Scientist: How does a small helical binder cover a largely greasy surface while accommodating the polar side chains scattered across it? That is the problem at this site on a thioredoxin family protein from Weeksellaceae.

The target is: MSQKFQEIINSERPVLIDFFATWCQPCKIQSSVLNTVKENVGEGARIIKVDVDQYPALAAQYGVRGVPTLAVFKNGELL

The starting minibinder is: DESFSKKAFRTLFKNVSLLYSLVKDSKSKYKFNKEKLEKLIKKYEKKVEDNPGNPEYEAIYEALKAIKDLLNQ

This is the structural model for those sequences.
Amino acid sequence: MSQKFQEIINSERPVLIDFFATWCQPCKIQSSVLNTVKENVGEGARIIKVDVDQYPALAAQYGVRGVPTLAVFKNGELL
Amino acid sequence: DESFSKKAFRTLFKNVSLLYSLVKDSKSKYKFNKEKLEKLIKKYEKKVEDNPGNPEYEAIYEALKAIKDLLNQ
Repeated sequence: MSQKFQEIINSERPVLIDFFATWCQPCKIQSSVLNTVKENVGEGARIIKVDVDQYPALAAQYGVRGVPTLAVFKNGELL
Repeated sequence: DESFSKKAFRTLFKNVSLLYSLVKDSKSKYKFNKEKLEKLIKKYEKKVEDNPGNPEYEAIYEALKAIKDLLNQ
């Protein structure tokens, strides 16, 4: 997973990471908005969801201390 | 709880604005789905009207309107 995540964020396309958890009600609000954004930007960007309970080490690596948390990457750089 | 709505909205808008600025710089020709966005805005406008004081619905509604304004620039 970590290698695949690195490949995703090293994209020349901007990548928005949605760190969420299934118990997080506010995350559902954010996901609804991001679904509209995803359709709107099409192939211009990627929007990827990461469940912090399934990938806690990845969340910790990027300093995710709570949900929801968003992060934008391009060419592997956290912006 | 109400502080989440305001803080979450600012964070969401900031990151979405950053994402769109990066997409616009690429000059990619992608279709803006204005009708879908307008339908979602109307849907949540009605949810806010039917559920006064619900911070979740208000946050979604305000975020969608802000995204529409950004996209119409």

Colleague: The binder's first helix lies across hydrophobic side chains from the target's helices and strands, while its loops and other helices meet target residues such as Ile29, Glu39 and Asn40. All structures and binding changes here are computed, not measured.

Scientist: Take each variant against the best design so far, initially the starting binder. What does Tyr20Trp/Tyr30Phe do?

Colleague: It is predicted to be harmless, without real gain, so it is not kept. Trp20 retains the target's Val41 but gives up Val37 and a hydrogen bond to Asn40, and the binder's loop residue 30 also leaves Asn40. Neither hydroxyl seems essential here.

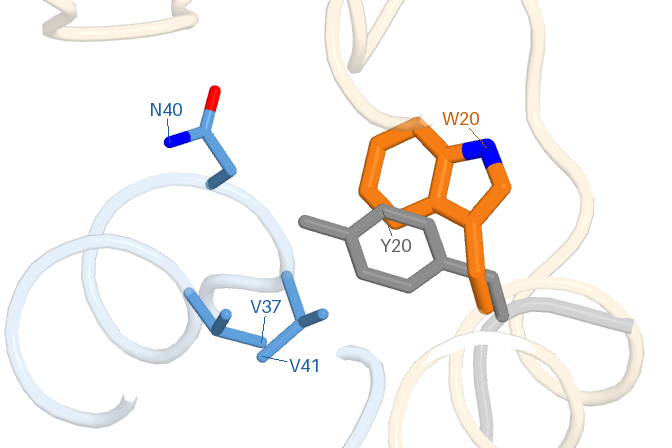
Tyr20Trp near the target's Val37, Asn40 and Val41, with the old side chain gray, the new one orange and target residues blue. Only one of the repeated predictions is pictured each time, with dashes for its possible hydrogen bonds; the text counts only contacts that most of the models share.

Scientist: And Leu22Ala/Leu40Ser/Ile60Thr?

Colleague: Predicted affinity is higher, making this the best design so far. In the first helix, Ala22 keeps the target's Pro14 but loses Leu79. In the second, Ser40 hydrogen-bonds to the target's Thr36, which leucine only grazed, while Thr60 in the third loosens contact with Ile29. The binder's Tyr30 gains hydrogen bonds to the target backbone, although its Lys36 loses a salt bridge to Glu39. Better polar pairing may help, but no single mutation can be credited.

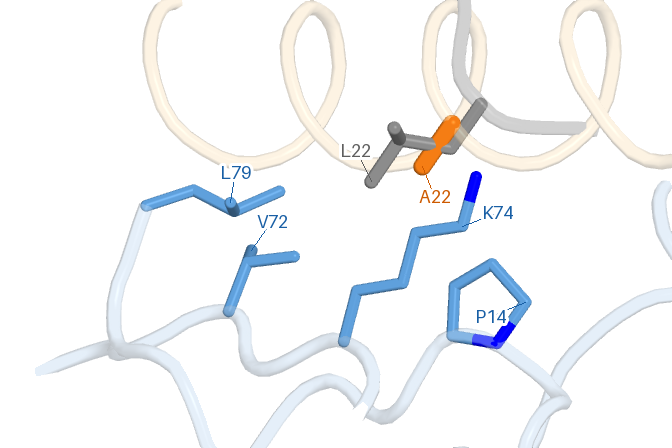
Leu22Ala with the target's Pro14, Val72, Lys74 and Leu79.

Scientist: What about Asn33Glu/Glu56Gln/Leu71Pro?

Colleague: The modelled interface deteriorates. The binder's loop residue 33 loses its hydrogen bonds with the target's Asn40, and Gln56 shifts from the target's Ile29 to Ser32. The binder's Tyr20 and Tyr30 lose hydrogen bonds too. That polar network may matter, and Pro71 could also disturb the third helix.

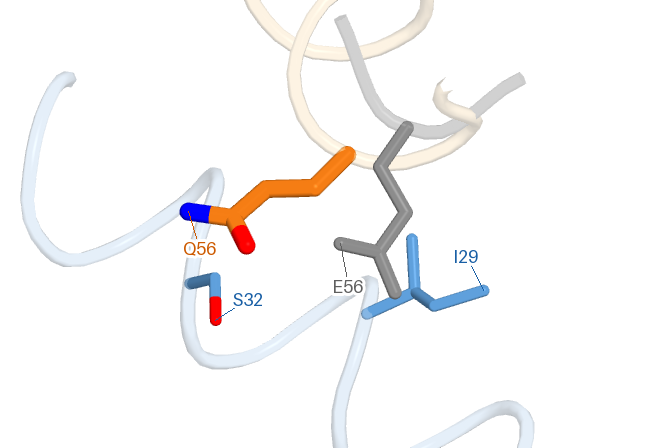
Glu56Gln beside the target's Ile29 and Ser32, with the old binder laid onto the new pose.

Scientist: How does Leu12Asp/Phe32Leu/Ala63Asn fare?

Colleague: Predicted affinity is about unchanged, so it is set aside. Residue 12, in the first helix, trades the target's Gln30, Val33 and Leu34 for Leu70. Leu32 retains the target's Val41, and Asn63 settles against Val33. The binder's Phe9 now reaches the target's Pro26, Ile29 and Gln30, perhaps offsetting the lost leucine.

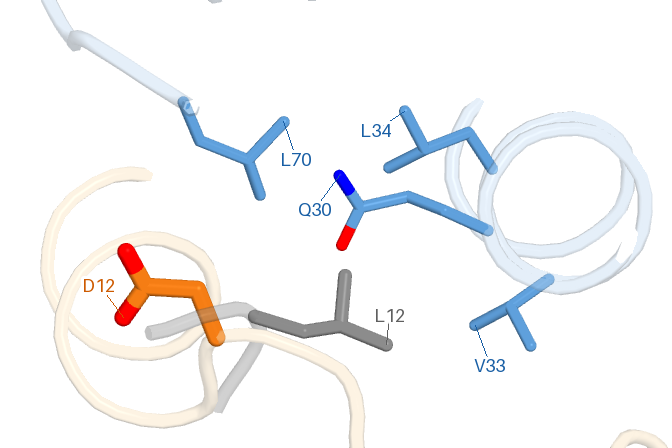
Leu12Asp with the target's Gln30, Val33, Leu34 and Leu70.

Scientist: What happens with Leu19Val/Val23Met?

Colleague: It is computed to be unfavorable. The binder's Leu19 reaches into a hydrophobic patch formed by the target's Pro14, Leu16, Ala45, Ile47 and Val72; valine keeps only Leu16 and Val72. Met23, a helical turn away, spreads onto Pro14, Val41 and Ala45, but the binder's Tyr30 loses its hold on Val41. Valine may simply be too short.

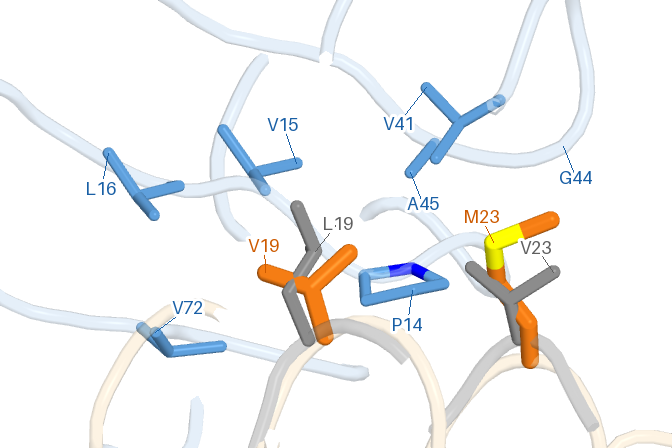
Leu19Val/Val23Met among the target's Pro14, Leu16, Val41, Gly44, Ala45 and Val72.

Scientist: And Ala63Ile/Ile67Met, in the third helix?

Colleague: This is expected to enhance affinity and becomes the best design so far. Ile63 only brushes the target's Val33 and Val37, and Met67 makes no lasting contact, so direct contacts explain little. The effect may be indirect: the binder's Tyr44 gains a hydrogen bond to the target's Thr36, and its Val23 reaches Pro14.

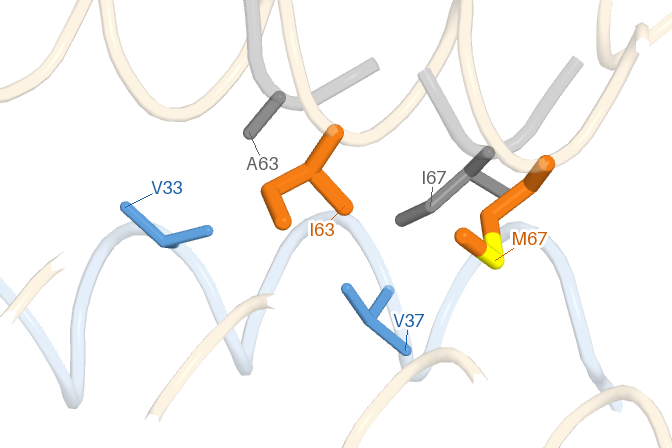
Ala63Ile/Ile67Met near the target's Val33 and Val37, with the old binder laid onto the new pose.

Scientist: What comes of Phe4His/Asn15His/Ala22Pro?

Colleague: It is predicted to be very harmful, and the binder cannot be placed reliably. Previously, Phe4 rested on the target's Ile29, Asn15 on Leu70 and Val72, and Ala22 on Pro14. Proline lacks the backbone hydrogen a helix needs, so it is a suspect, but either histidine could contribute.

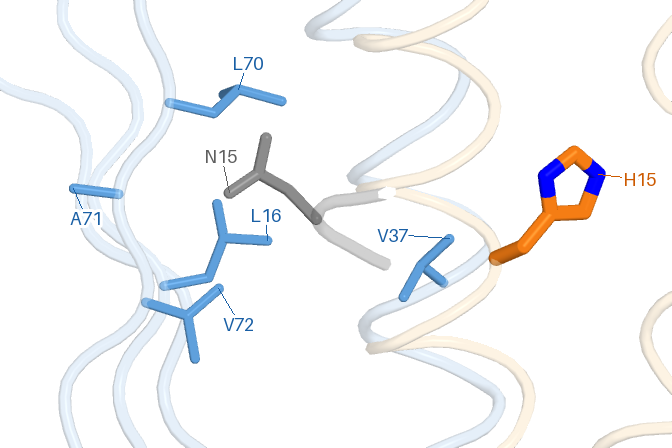
Asn15His near the target's Leu16, Leu70 and Val72, with the variant laid onto the earlier design's pose.

Scientist: How about Leu18Phe/Tyr30Val/Phe32Tyr?

Colleague: Predicted affinity is lower. Phe18 meets the same target residues as leucine, Val72 and Leu79, and residue 32 remains marginal. Val30, however, retains only the target's Glu43, losing Val41, Gly44 and hydrogen bonds to the backbone of Asn40 and Val41. Since the variant with phenylalanine there was tolerated, losing the ring may matter more than losing the hydroxyl.

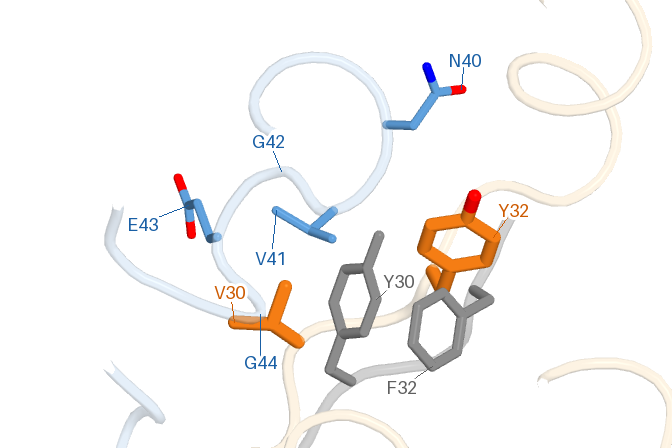
Tyr30Val/Phe32Tyr beside the target's Asn40, Val41, Glu43 and Gly44.

Scientist: What does Leu19Ile/Asp25Glu/Leu64Ala do?

Colleague: It is computed to be neutral and is not adopted. Ile19 covers much the same target patch, exchanging Ile47 for Val72, as suits a similarly sized hydrophobic residue. Glu25 loses a faint contact with the target's Lys74, Ala64 leaves Thr36, and the binder's Tyr30 sheds its hydrogen bonds, all without evident net cost.

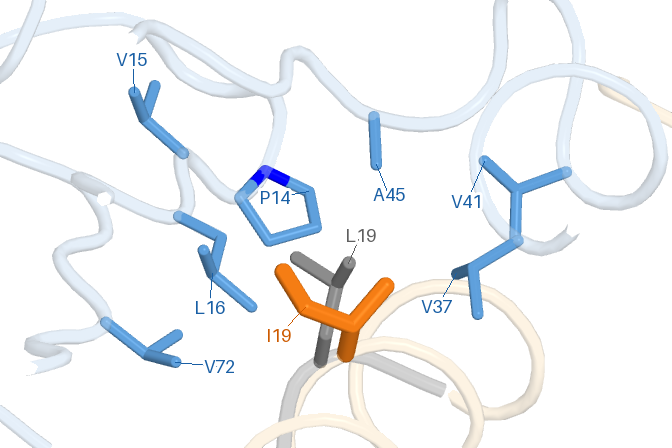
Leu19Ile among the target's Pro14, Leu16, Ala45 and Val72.

Scientist: And Asn15Tyr/Leu19Gln/Ala59Leu?

Colleague: These are expected to reduce affinity sharply, and no trustworthy binding arrangement emerges. Gln19 would bring a polar amide to the greasy patch around the target's Leu16 and Ile47, a plausible cause. Added bulk could contribute, from Tyr15 by the target's Leu70 or Leu59 by Val33.

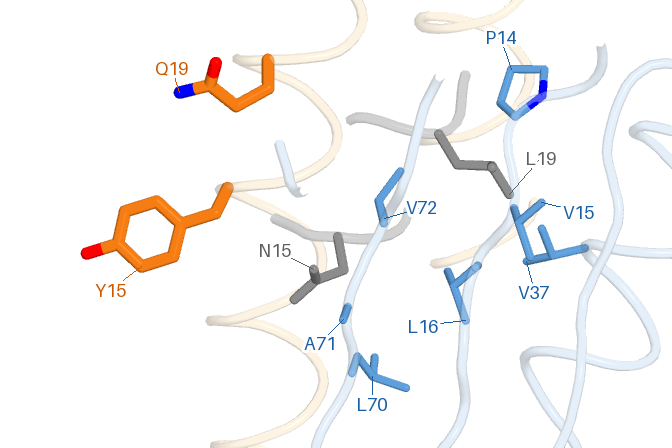
Leu19Gln/Asn15Tyr near the target's Pro14, Leu16, Leu70 and Val72, with the variant laid onto the earlier design's pose.

Scientist: What about Leu19Arg/Lys36Asn/Ser40Asn?

Colleague: The variant is computed to be strongly unfavorable, with its placement uncertain. The binder's Lys36 had hydrogen-bonded to the backbone of the target's Glu39, and its Ser40 to the target's Asn40. Those bonds are at risk, and burying the charge of Arg19 where leucine sat would probably be costly.

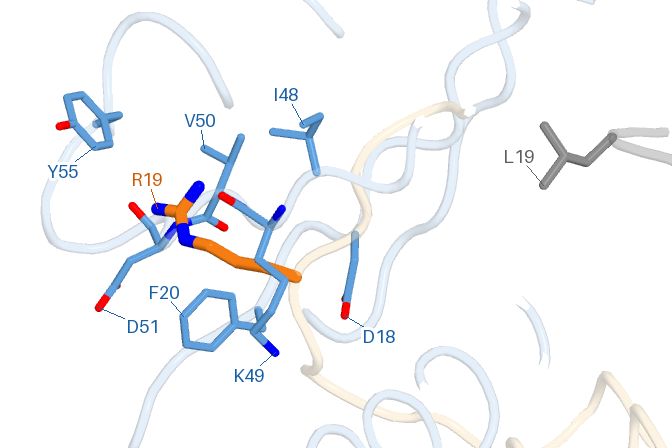
Leu19Arg with the target's Asp18, Phe20, Lys49 and Asp51, with the variant laid onto the earlier design's pose.

Scientist: And Leu12Thr/Leu19Arg?

Colleague: Predicted affinity is far lower, and the binder sits differently. Residue 12 leaves the target's Gln30, Val33 and Leu34, and residue 19 abandons its hydrophobic patch. Because the variant with Asp12 was tolerated, arginine is the likelier culprit.

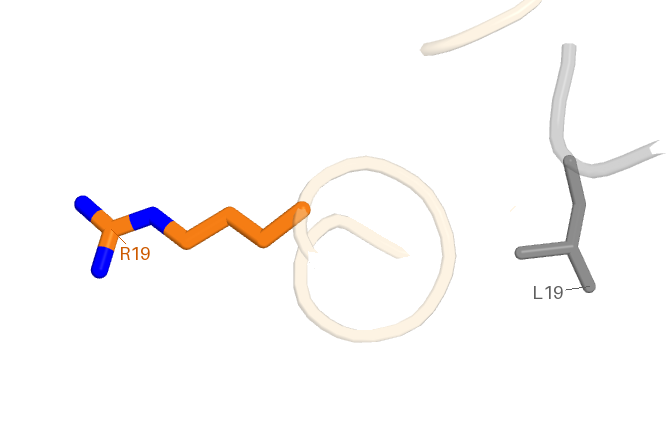
Leu19Arg with the old binder laid onto the new pose and no target residue near enough to draw.

Scientist: How does Asn15Lys/Leu19Phe compare?

Colleague: It is predicted to be harmless but no better, so it is not retained. Phe19 keeps leucine's partners and adds the target's Val15, Val37, Val41 and Val72. Lys15 keeps the target's Leu70 but loses Val72, and the binder's Leu12 and Val23 each give up some contact. The patch apparently accepts a ring, without a net reward.

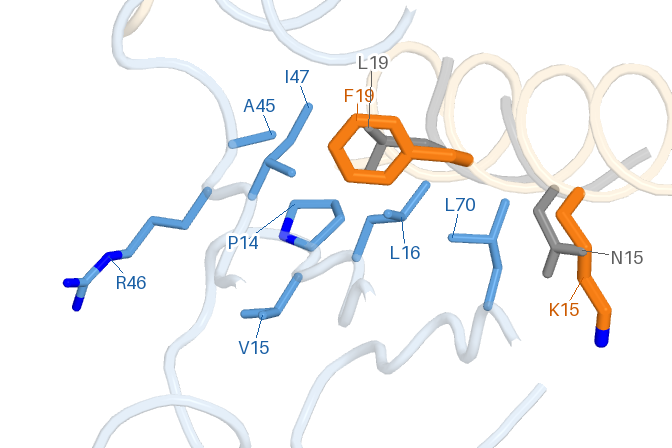
Leu19Phe/Asn15Lys with the target's Pro14, Val15, Leu16, Ala45, Ile47 and Leu70.

Scientist: What happens with Ala8Asp/Leu18Ile/Ser26Asp?

Colleague: The modelled interface improves, and this becomes the best design so far. Ile18 stays on the target's Val72 and Leu79, while Val72 exchanges the binder's Asn15 for its Leu19. Asp8 skims the target's Pro26 and Pro68, and Asp26, like serine, only grazes Lys74. Charge attraction there might help, but these small shifts do not clearly explain the gain.

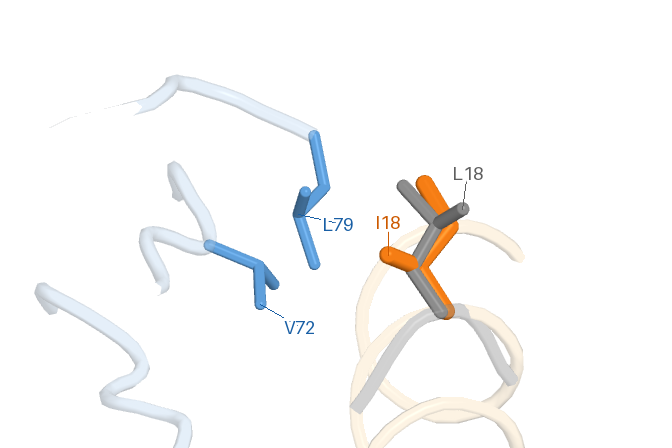
Leu18Ile against the target's Val72 and Leu79.

Scientist: And Phe4His/Tyr20Phe/Tyr44Arg?

Colleague: A large loss of affinity is predicted. Near the binder's N-terminus, Phe4 covered the target's Pro26, Ile29 and Gln30, and the more polar histidine holds none of them. Phe20 loosens on the target's Val41, while Arg44 keeps the hydrogen bond to Thr36 but loses the ring's packing. Both His4 variants fare badly, suggesting a hydrophobic anchor, though neither isolates it.

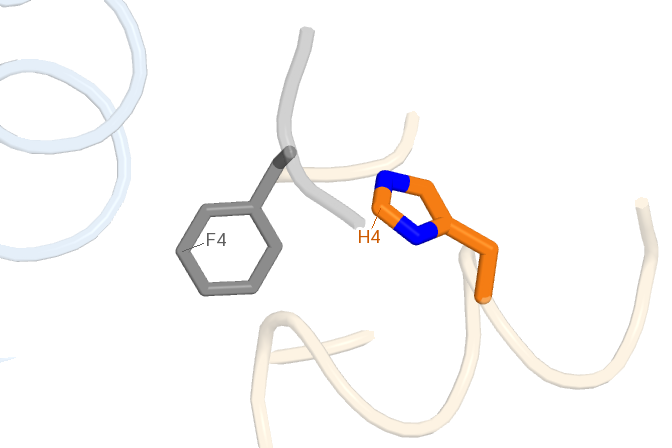
Phe4His with the old binder laid onto the new pose and no target residue close enough to show.

Scientist: What about Leu12Arg/Tyr30Arg/Leu64Met?

Colleague: The modelled interface deteriorates markedly. Arg12 keeps the target's Gln30 and Val33 but loses Leu34, Arg30 leaves Glu43 and Gly44, and Met64 stays on Thr36. The binder's Leu19 also loses the target's Ile47. Removing the ring at 30 or placing a long, charged side chain at 12 could be responsible.

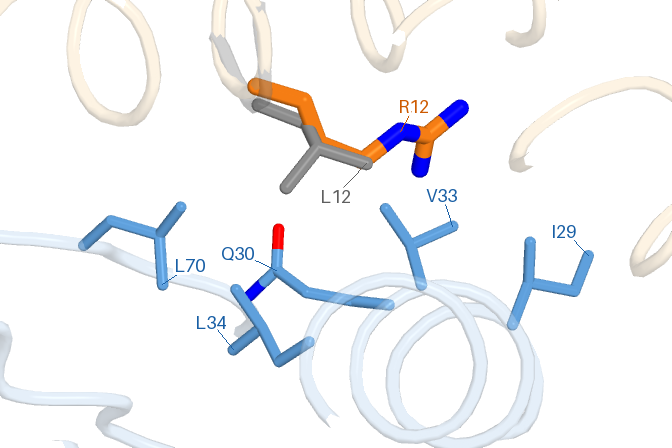
Leu12Arg near the target's Gln30, Val33 and Leu34.

Scientist: What does Glu2Asn/Tyr20Phe do?

Colleague: Predicted affinity is essentially the same, so it is not kept. Residue 2 stays off the target, and Phe20 rests on the target's Val41 as tyrosine does. The hydroxyl looks dispensable, which points to His4 or Arg44 in the earlier variant containing Phe20.

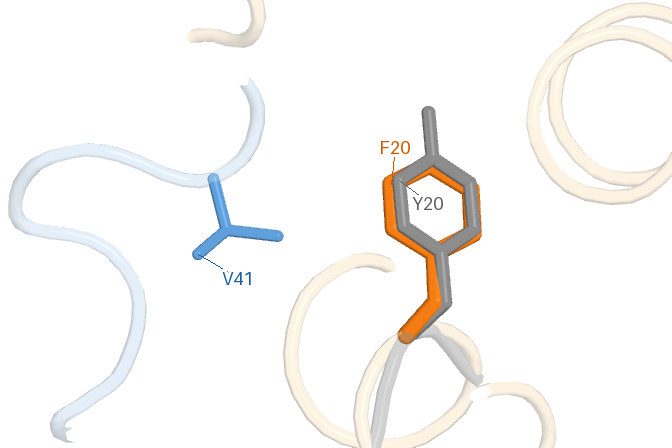
Tyr20Phe against the target's Val41.

Scientist: Which design is best overall?

Colleague: The one combining Leu22Ala/Leu40Ser/Ile60Thr, Ala63Ile/Ile67Met and Ala8Asp/Leu18Ile/Ser26Asp. Its predicted binding is far better than the starting design's, with a confidently modelled interface.

Its sequence is: DESFSKKDFRTLFKNVSILYSAVKDDKSKYKFNKEKLEKSIKKYEKKVEDNPGNPEYEATYEILKAMKDLLNQ

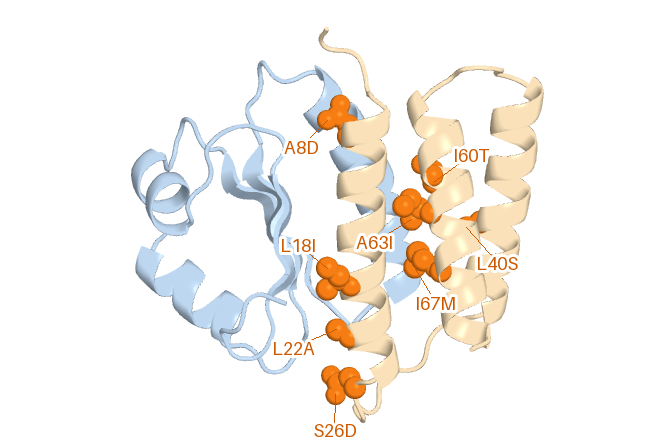
The final complex, with the target pale blue, the binder pale orange and side chains that differ from the start as orange spheres.

Scientist: So what does this target want from a binder?

Colleague: The predictions favor a hydrophobic first helix centered on binder position 19, where leucine, isoleucine or phenylalanine covers the target's Pro14, Leu16 and Ala45. Around it, they favor Ile18 on the target's Val72 and Leu79, an aromatic residue at 20 on Val41, and Leu12 on Val33 and Leu34, although 12 shows some latitude. Farther out, they favor Phe4 over the target's Pro26 and Ile29, a ring at 30 by Glu43 and Gly44, and Tyr44 hydrogen-bonding to Thr36.

With the caution that these mutations come in groups, the predictions argue against short, polar or charged side chains at binder position 19, histidine at 4, loss of the ring at 30, and proline within the helices.